# Reading an Interface Change by Change: A Minibinder Against a Type III Secretion Protein

The target is a type III secretion protein from Pseudomonas, and the sequence used here may be only one domain of it. Type III secretion systems are the machinery with which many bacteria inject proteins into host cells.

Target sequence: MSPALAQQWLQWWARPWQWADPSWSEVITEQRLSDAQFAWLSEVYPDRLAVAFGVQVCSPTPPDPMLVSLLQADEHRESLLAVVEHLCTARATRLLPDENLRPWCRSVAKALRPGSWLPDEPVDPLQLLAQWRGEAQWQRLKLLWPRAVAATVTASPCAEPKRLDMLWRAALQRVLEEPDVHSSHAQL

The binder is a minibinder of 64 residues, built mainly from helices.

Starting design: SKKLRMILKETVMHAWDIEDEEEADDYVDAFYDLFPKRGIIDFILDAFEANPKFGKKMTKKYLS

Computed backbone of the complex, before any changes:
């Protein structure tokens, strides 16, 4: 583990707004903070800002290298949600970033059978993410997506946590890592 | 203090199942850079509460 990785995980844990989608700047306005005051508080009193963002101050959980990779790859945030939706339902409406992902999603969905262990409710990838990571990490992860959709999601238990973990790790691996460029078979 | 640093290092290694001491030292450095002392102590005490046997061992080793 490099010092940069350790620094990134704990920096994120303490100051998650540094990775936030631009829509969360509304919080700064609601707090009546100038940009200079916000930067100052982020440096000297981050716990006060955590409250404003709806982030509970609590002890860091163990680092997860895949989440660190997600933090570093903001251009893939929406692609991840699209892939997860397509893994979970034939009624997915999000656009896949690459049509080569469609057969991959079908193959993985056949193996994981999300319809057999997920509720029949409409699928929300952000709700599934909150269920997978739990409340403390979700309160920090929610800032990565637009406030309007993320702020209403709360963590709830998953009946099949191992299956949900397998689904998310497969999606993250496919979206974030450099796959074999000329692969002629499904990747799991 | 040196004592707090040693307790934090062992706590990181135990709580996060880290065997590599250099990796543990990287996390300890990051804790000191980014968290107030109170947050470091809270992390240690949370880990002791989560594993009381570990907490008793650490108390005997460093605090007695």
């Amino acid at each position: 583990m490099s010092p940069a990785l350790a620094q990134q995980w704990l920096q994120w844990w303490a100051r998650p707004w540094q990775w936030a989608d631009p829509s969360w700047s509304e919080v700064i306005t609601e707090q009546r903070l100038s940009d200079a005051q916000f930067a100052w508080l982020s440096e000297v009193y981050p716990d006060r800002l955590a409250v404003a963002f709806g982030v509970q101050v609590c002890s860091p959980t163990p680092p997860d290298p895949m989440l660190v990779s997600l933090l570093q790859a903001d251009e893939h945030r929406e692609s991840l949600l699209a892939v997860v939706e397509h893994l979970c339902t034939a009624r997915a409406t999000r656009l896949l970033p690459d049509e080569n992902l469609r057969p991959w999603c079908r193959s993985v969905a056949k193996a994981l059978r999300p319809g057999s262990w997920l509720p029949d409710e409409p699928v929300d990838p952000l709700q599934l993410l909150a269920q997978w990571r739990g409340e403390a990490q979700w309160q920090r992860l929610k800032l990565l997506w637009p406030r309007a959709v993320a702020a209403t999601v709360t963590a709830s238990p998953c009946a099949e946590p191992k299956r949900l973990d397998m689904l998310w790790r497969a999606a993250l691996q496919r979206v974030l890592e450099e796959p074999d460029v000329h692969s002629s078979h499904a990747q799991l | 203090s040196k004592k707090l640093r040693m307790i934090l290092k062992e706590t990181v290694m135990h709580a996060w199942d880290i065997e590599d001491e250099e990796e543990a030292d990287d996390y300890v450095d990051a804790f000191y850079d980014l968290f107030p002392k109170r947050g470091i102590i809270d992390f240690i005490l949370d880990a002791f509460e989560a594993n009381p046997k570990f907490g008793k061992k650490m108390t005997k080793k460093y605090l007695s």

Its second helix does most of the touching. E23, D26, Y27, A30, F31 and L34 run along the target's first helix, from M1 and P3 past A6 and Q7 to L10 and Q11, and L34 also makes a backbone hydrogen bond to the target's R15. F35, in the loop that follows, sits among the target's L10, W13, A14 and P60. On one flank, W16 of the binder's first helix lies over the target's proline-rich loop, P60 to P63. On the other, F43 and D46 of the third helix meet the target's S59, D46 through a hydrogen bond.

Structures and outcomes alike are computed: what follows are forecasts of how binding changes, not measurements. Each design is compared with the running best, which at first is the starting design.

## A30G/F43G

Carrying A30G/F43G, the binder is predicted to form an interaction with the target that is much weaker than that of the running best. A30 rests on the target's A6, Q7 and L10, and F43 covers S59. The model gives no reliable placement for either glycine, so the new contacts cannot be read. Glycine has no side chain to fill either space, which may be the reason, but the pair does not show which change matters more. The starting design remains the running best.

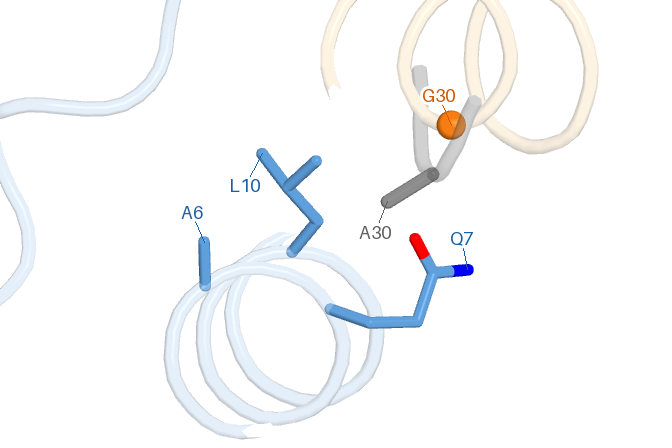
A30G on the binder's second helix, near A6, Q7 and L10 of the target, with the old side chain in gray, the new one in orange and target residues in blue. The close-ups each come from a single predicted structure, whose polar contacts are dashed; the text counts only contacts that most of the models share.

## W16Y/L34F

On this prediction, W16Y/L34F would make binding stronger. W16 packs against P60, T61, P62 and P63 of the target. Y16 stays on the last three and adds a side-chain hydrogen bond to the backbone of P60. L34 touches L10 and Q11, and F34 extends that contact to Q7 while giving up the backbone hydrogen bond to R15. Y27 also lets go of M1. A plausible reason for the gain is that both positions now pair an aromatic ring with a good fit, though the changes are not separated. Both are carried forward.

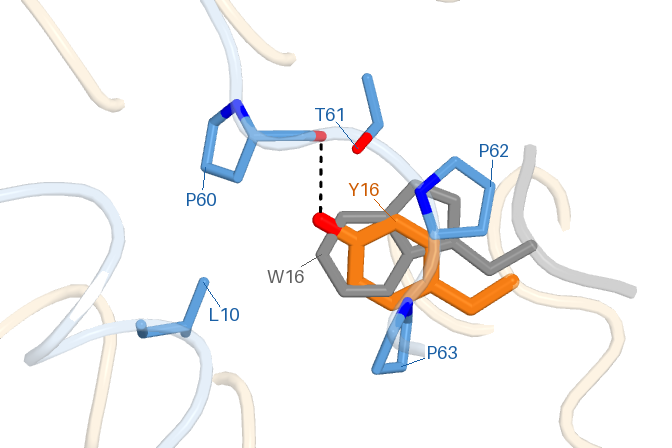
W16Y on the binder's first helix, with L10, P60, T61, P62 and P63 of the target.

## F31L/D46E

When F31L/D46E is introduced into the running best, binding to the target is predicted to be greatly weakened. F31, in the middle of the second helix, packs on the target's L10 and P60, while D46 both touches S59 and hydrogen-bonds to it. Neither replacement is placed with confidence. Leucine is greasy like phenylalanine but lacks its flat ring, and that may count here; the longer acid at 46 could equally be to blame. Neither change is kept.

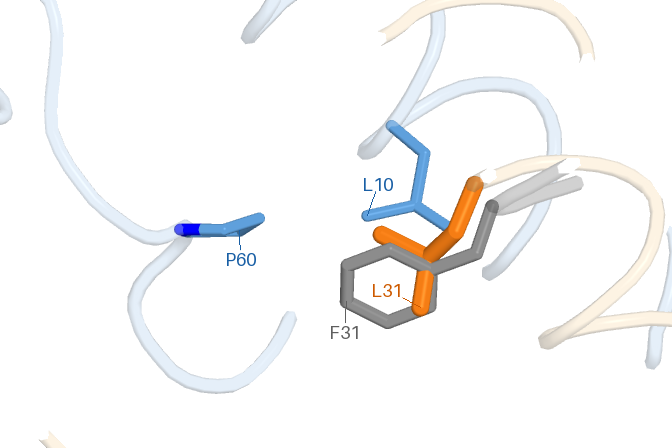
F31L on the binder's second helix, beside L10 and P60 of the target.

## Y16L/F43E/D46E

Introduced into the running best, Y16L/F43E/D46E is predicted to produce a large loss in binding to the target. Y16 holds the proline-rich loop, with its hydrogen bond to the backbone of P60, and F43 and D46 share S59. None of the three new side chains has a trustworthy position. Leucine cannot form the hydrogen bond that tyrosine makes, and this may contribute, but three changes at once leave the blame undivided. The running best stands.

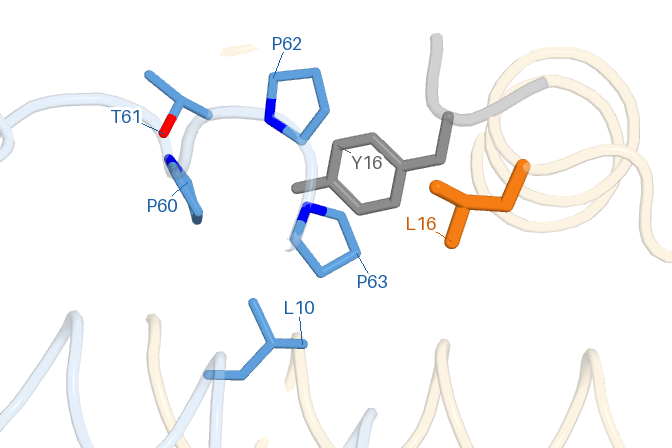
Y16L, the variant laid onto the earlier design's pose, with L10, P60, T61, P62 and P63 of the target.

## A15Y/Y27L

A15Y/Y27L — predicted call: much worse. A15, on the first helix, only grazes the target's P62. Y27, on the second, packs on A6, L10 and P63. The modelled pose is too uncertain to show where the new side chains go. A15Y puts a bulky ring where a small residue sat, which might crowd the loop, while Y27L removes a ring from a well-used position. Either could be responsible, and neither is adopted.

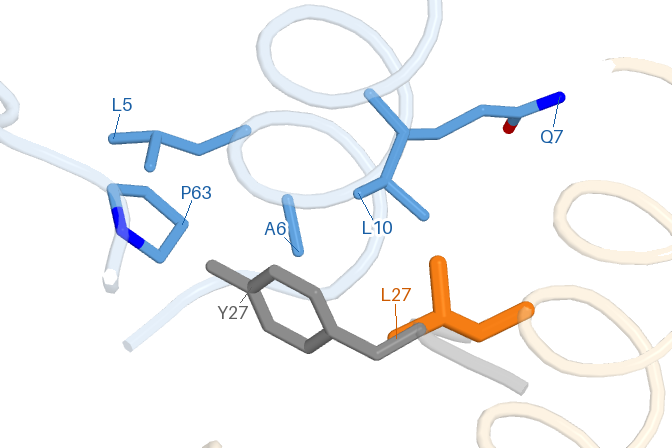
Y27L on the binder's second helix, with L5, A6, Q7, L10 and P63 of the target.

## F43I/D46E

Carrying F43I/D46E, the binder is predicted to form an interaction with the target that is far weaker than that of the running best. Here the pose can be read. I43 still packs on S59 and adds P60, and E46 keeps its hydrogen bond to S59 but loses the packing that D46 had. These contacts do not account for so large a drop. The loss of the aromatic ring at 43 is one possible factor. The running best is unchanged.

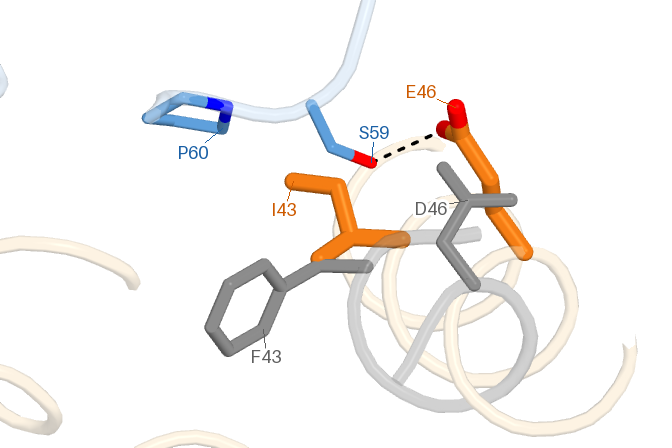
F43I and D46E on the binder's third helix, near S59 and P60 of the target.

## A30E/F34N/R38H

On this prediction, A30E/F34N/R38H would make binding much weaker. A30 touches L10 in the running best, and E30 reaches A6 and Q7 as well. F34 spans Q7, L10 and Q11, whereas N34 keeps only Q11 and gains a hydrogen bond to R15. R38, at the start of the third helix, has no lasting contact, and H38 comes only marginally near D47. The small polar asparagine gives up the greasy contact with L10, a likely but unproven source of the loss. All three are dropped.

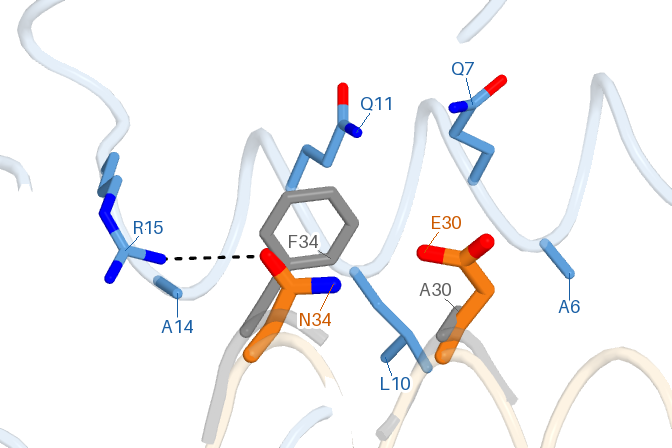
A30E and F34N on the binder's second helix, with A6, Q7, L10, Q11, A14 and R15 of the target.

## Y16L/E23Y

When Y16L/E23Y is introduced into the running best, binding to the target is predicted to be greatly weakened. L16 retains only P62, losing T61, P63 and the hydrogen bond to the backbone of P60. At the top of the second helix, E23 touches S2, and Y23 shifts to M1 and A6. F34 regains its backbone hydrogen bond to R15, and F43 adds P60. Those gains do not make up the difference, perhaps because leucine lacks tyrosine's polar group. The running best keeps Y16 and E23.

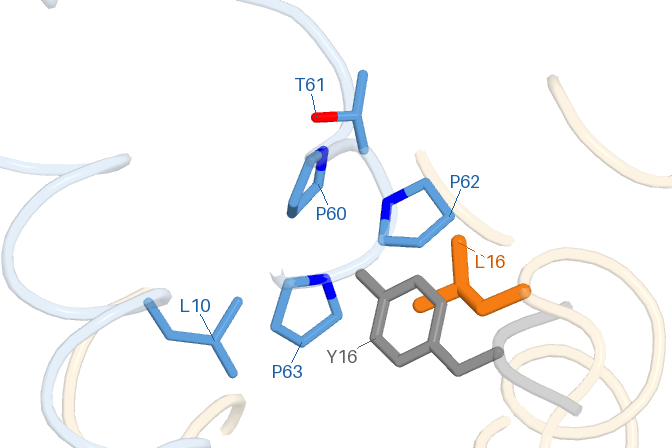
Y16L on the binder's first helix, with L10, P60, T61, P62 and P63 of the target.

## D26Y/D42N

Introduced into the running best, D26Y/D42N is predicted to produce a gain in binding to the target. D26, on the second helix, packs on P3 near the start of the target chain, and Y26 covers S2 as well. On the third helix, residue 42 sits at the edge of S59 before and after the change. The larger aromatic surface of Y26 is the more visible difference and may explain the gain, though D42N is not tested apart from it. Both join the running best.

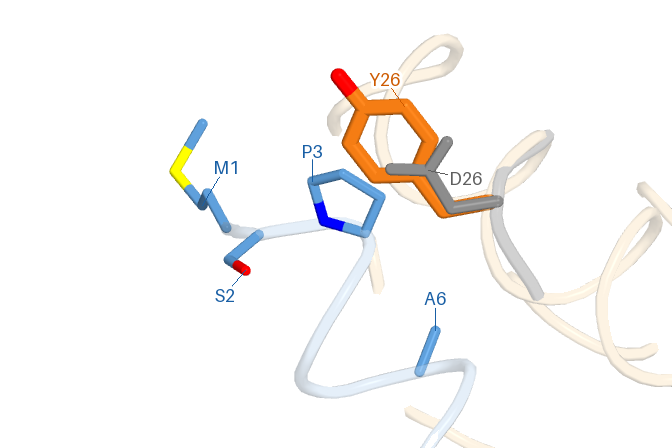
D26Y on the binder's second helix, with M1, S2, P3 and A6 of the target.

## D33K/G39R/T59I

D33K/G39R/T59I — predicted call: better. G39, at the start of the third helix, has no lasting contact. R39 forms a salt bridge with the target's D47, packs on V57 and hydrogen-bonds to the backbone of C58. Residue 33 hydrogen-bonds to Q7 as aspartate and as lysine, and residue 59 stays clear of the target. Placing a positive charge near the acidic D47 is the likeliest reason for the gain, although the three changes arrive together. All are carried forward.

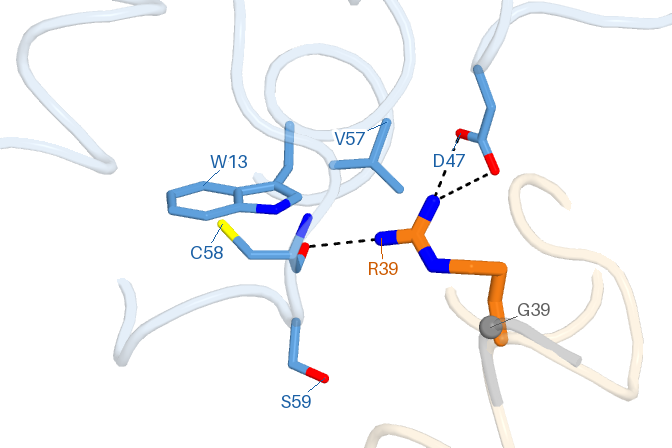
G39R on the binder's third helix, with W13, D47, V57, C58 and S59 of the target.

## Y16H/F35Y/N42D

Carrying Y16H/F35Y/N42D, the binder is predicted to form an interaction with the target that is weaker than that of the running best. H16 keeps the hydrogen bond to the backbone of P60 but loses T61. Y35 gives up W13 and gains a hydrogen bond to the backbone of A14. D42 stays at the fringe of S59. Elsewhere, E23 hydrogen-bonds to the backbone of M1 and Y27 touches L10. Histidine's smaller ring may cover the loop less well, but the trio cannot confirm it. The running best holds.

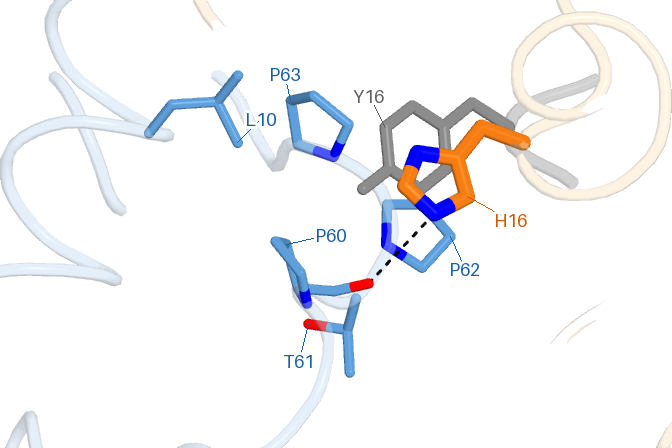
Y16H on the binder's first helix, with L10, P60, T61, P62 and P63 of the target.

## Y16T/R39H

On this prediction, Y16T/R39H would make binding much weaker. Y16 grips the proline-rich loop, and R39 joins D47, V57 and the backbone of C58. Neither new side chain can be located reliably. Threonine is polar but small and has no ring, so it probably cannot cover the loop as tyrosine does. Histidine may also be a poorer partner for D47, and the two effects cannot be told apart. Y16 and R39 remain.

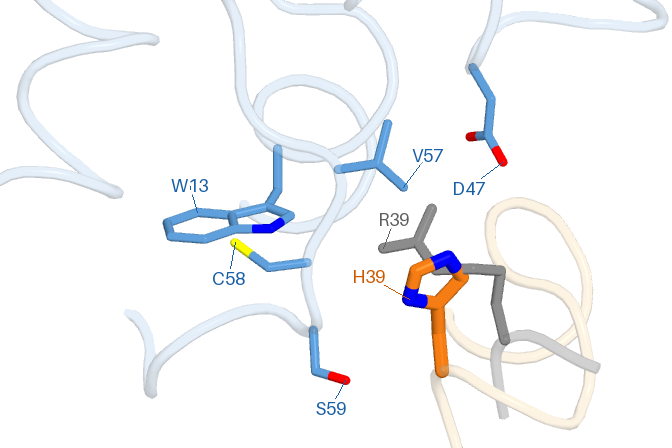
R39H on the binder's third helix, with W13, D47, V57, C58 and S59 of the target.

## V28A/E49R/A50E

When V28A/E49R/A50E is introduced into the running best, binding to the target is predicted to be left essentially unchanged. V28 lies on the second helix, and E49 and A50 on the third. None has a lasting contact with the target before or after the change, which fits the flat result. With nothing gained, the running best stays as it is.

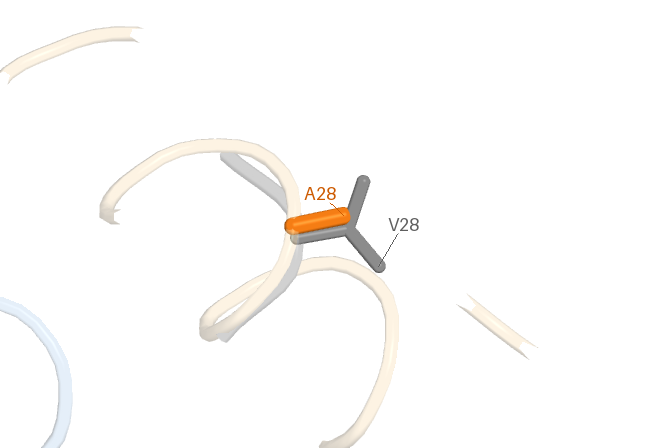
V28A on the binder's second helix, with no target residue close enough to be drawn.

## F34Y/F43L

Introduced into the running best, F34Y/F43L is predicted to produce a large loss in binding to the target. Y34 keeps everything F34 has, namely packing on Q7, L10 and Q11 and the backbone hydrogen bond to R15, and adds hydrogen bonds to Q7 and Q11. L43 still packs on S59. K33 loses its hydrogen bond to Q7. The contacts do not explain the size of the drop, though the missing ring at 43 is a candidate. Neither change is kept.

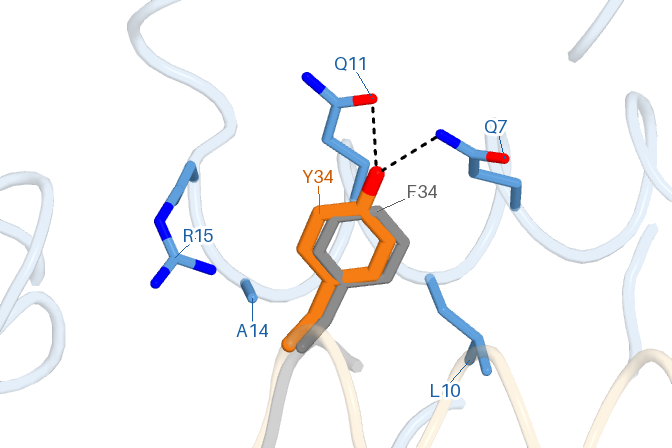
F34Y on the binder's second helix, with Q7, L10, Q11, A14 and R15 of the target.

## F34S/F43Q/D46T

F34S/F43Q/D46T — predicted call: much worse. S34 hydrogen-bonds to Q7 and to the backbone of Q11 and keeps the backbone hydrogen bond to R15, but of F34's packing only L10 is left. Q43 still touches S59, while T46 hardly reaches it and loses D46's hydrogen bond. K33 now packs on Q7 instead of hydrogen-bonding to it, and R38 loses a salt bridge with D47. Small polar side chains probably cannot replace the lost aromatic surface, though no single change can be charged with the result. The running best stands.

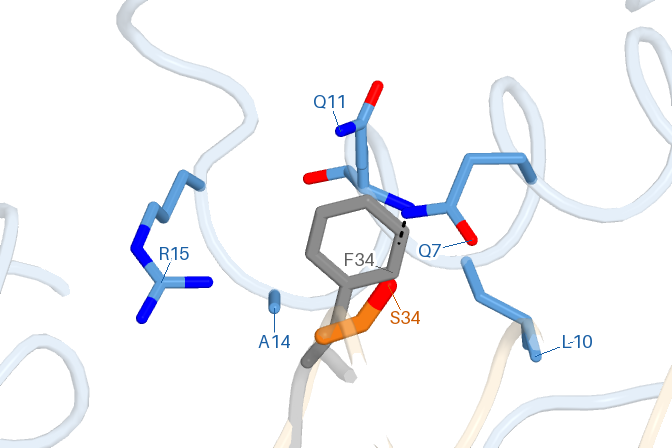
F34S on the binder's second helix, with Q7, L10, Q11, A14 and R15 of the target.

## F34Y/R38Q

Carrying F34Y/R38Q, the binder is predicted to form an interaction with the target that matches that of the running best. Y34 packs on the same three residues as F34 and hydrogen-bonds to Q11, but loses the backbone hydrogen bond to R15. Q38 gives up R38's salt bridge with D47, and K33 loses its hydrogen bond to Q7. R39 still pairs with D47, which may soften the loss of R38. The running best is retained.

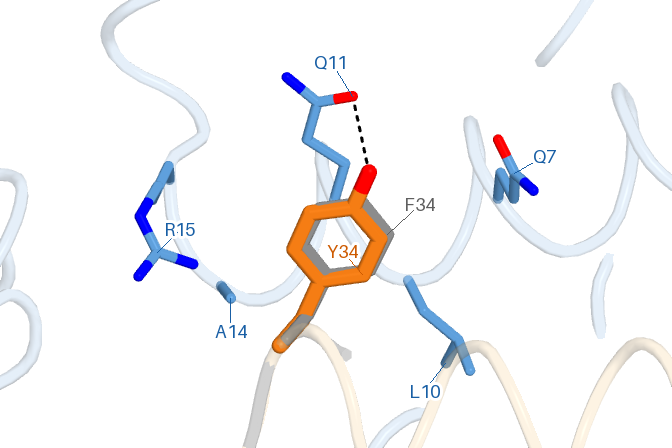
F34Y on the binder's second helix, with Q7, L10, Q11, A14 and R15 of the target.

## F31R/N42H

On this prediction, F31R/N42H would make binding much weaker. F31 packs on L10 and P60, and N42 only skirts S59. Neither replacement has a dependable position in the model. A charged arginine is poorly suited to the greasy surroundings of L10 and P60, a probable reason, although N42H is not ruled out. F31 and N42 stay.

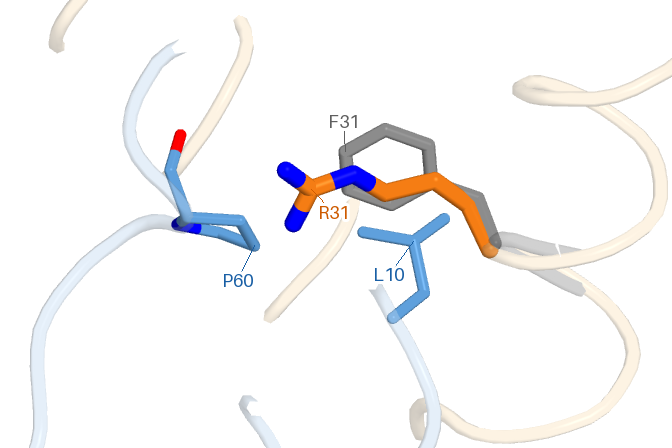
F31R, the variant laid onto the earlier design's pose, with L10 and P60 of the target.

## The best design

The overall best is the design that took up D33K/G39R/T59I on top of W16Y/L34F and D26Y/D42N. Its binding is predicted to be far stronger than that of the starting design, and its modelled interface is confident.

Final design: SKKLRMILKETVMHAYDIEDEEEADYYVDAFYKFFPKRRIINFILDAFEANPKFGKKMIKKYLS

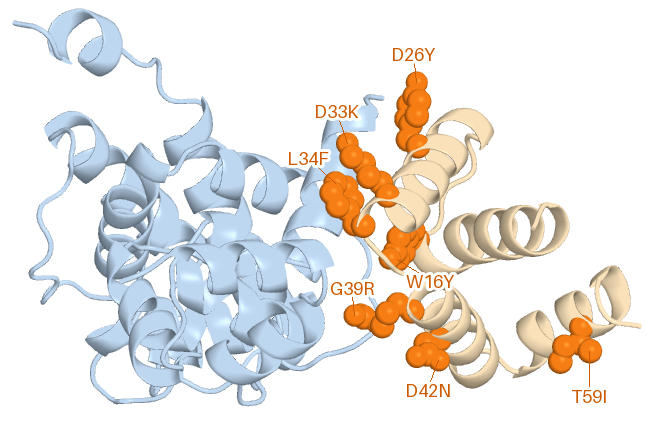
The whole final complex, with the target in pale blue, the binder in pale orange and the side chains that differ from the start as orange spheres.

## What this target wants from a binder

The predictions favor an aromatic stripe along the binder's second helix, facing the target's first. F31 belongs against L10 and P60, since both leucine and arginine there came with large predicted losses. Position 34 favors a large ring over Q7, L10 and Q11: phenylalanine and tyrosine both serve, while asparagine and serine appeared only in much weaker designs. Y27 and Y26 extend the stripe toward the start of the target, and A30 is best left small but not reduced to glycine.

Against the proline-rich loop, the predictions favor tyrosine at 16, a ring that can also hydrogen-bond to the backbone of P60. Leucine, threonine and histidine there all accompanied losses. Near S59, F43 and D46 are best left alone. Every design that altered F43 fell far behind, even when contact with S59 survived, but always with another change alongside, so the cause stays open.

Near D47, a positive charge is favored, with R39 the better supported choice and R38 apparently dispensable while R39 is present. Positions away from the target, such as 28, 49 and 50, offer little to gain. The things to avoid are small or polar replacements for the interface rings, charge beside L10 and P60, and the assumption that a contact kept is binding kept.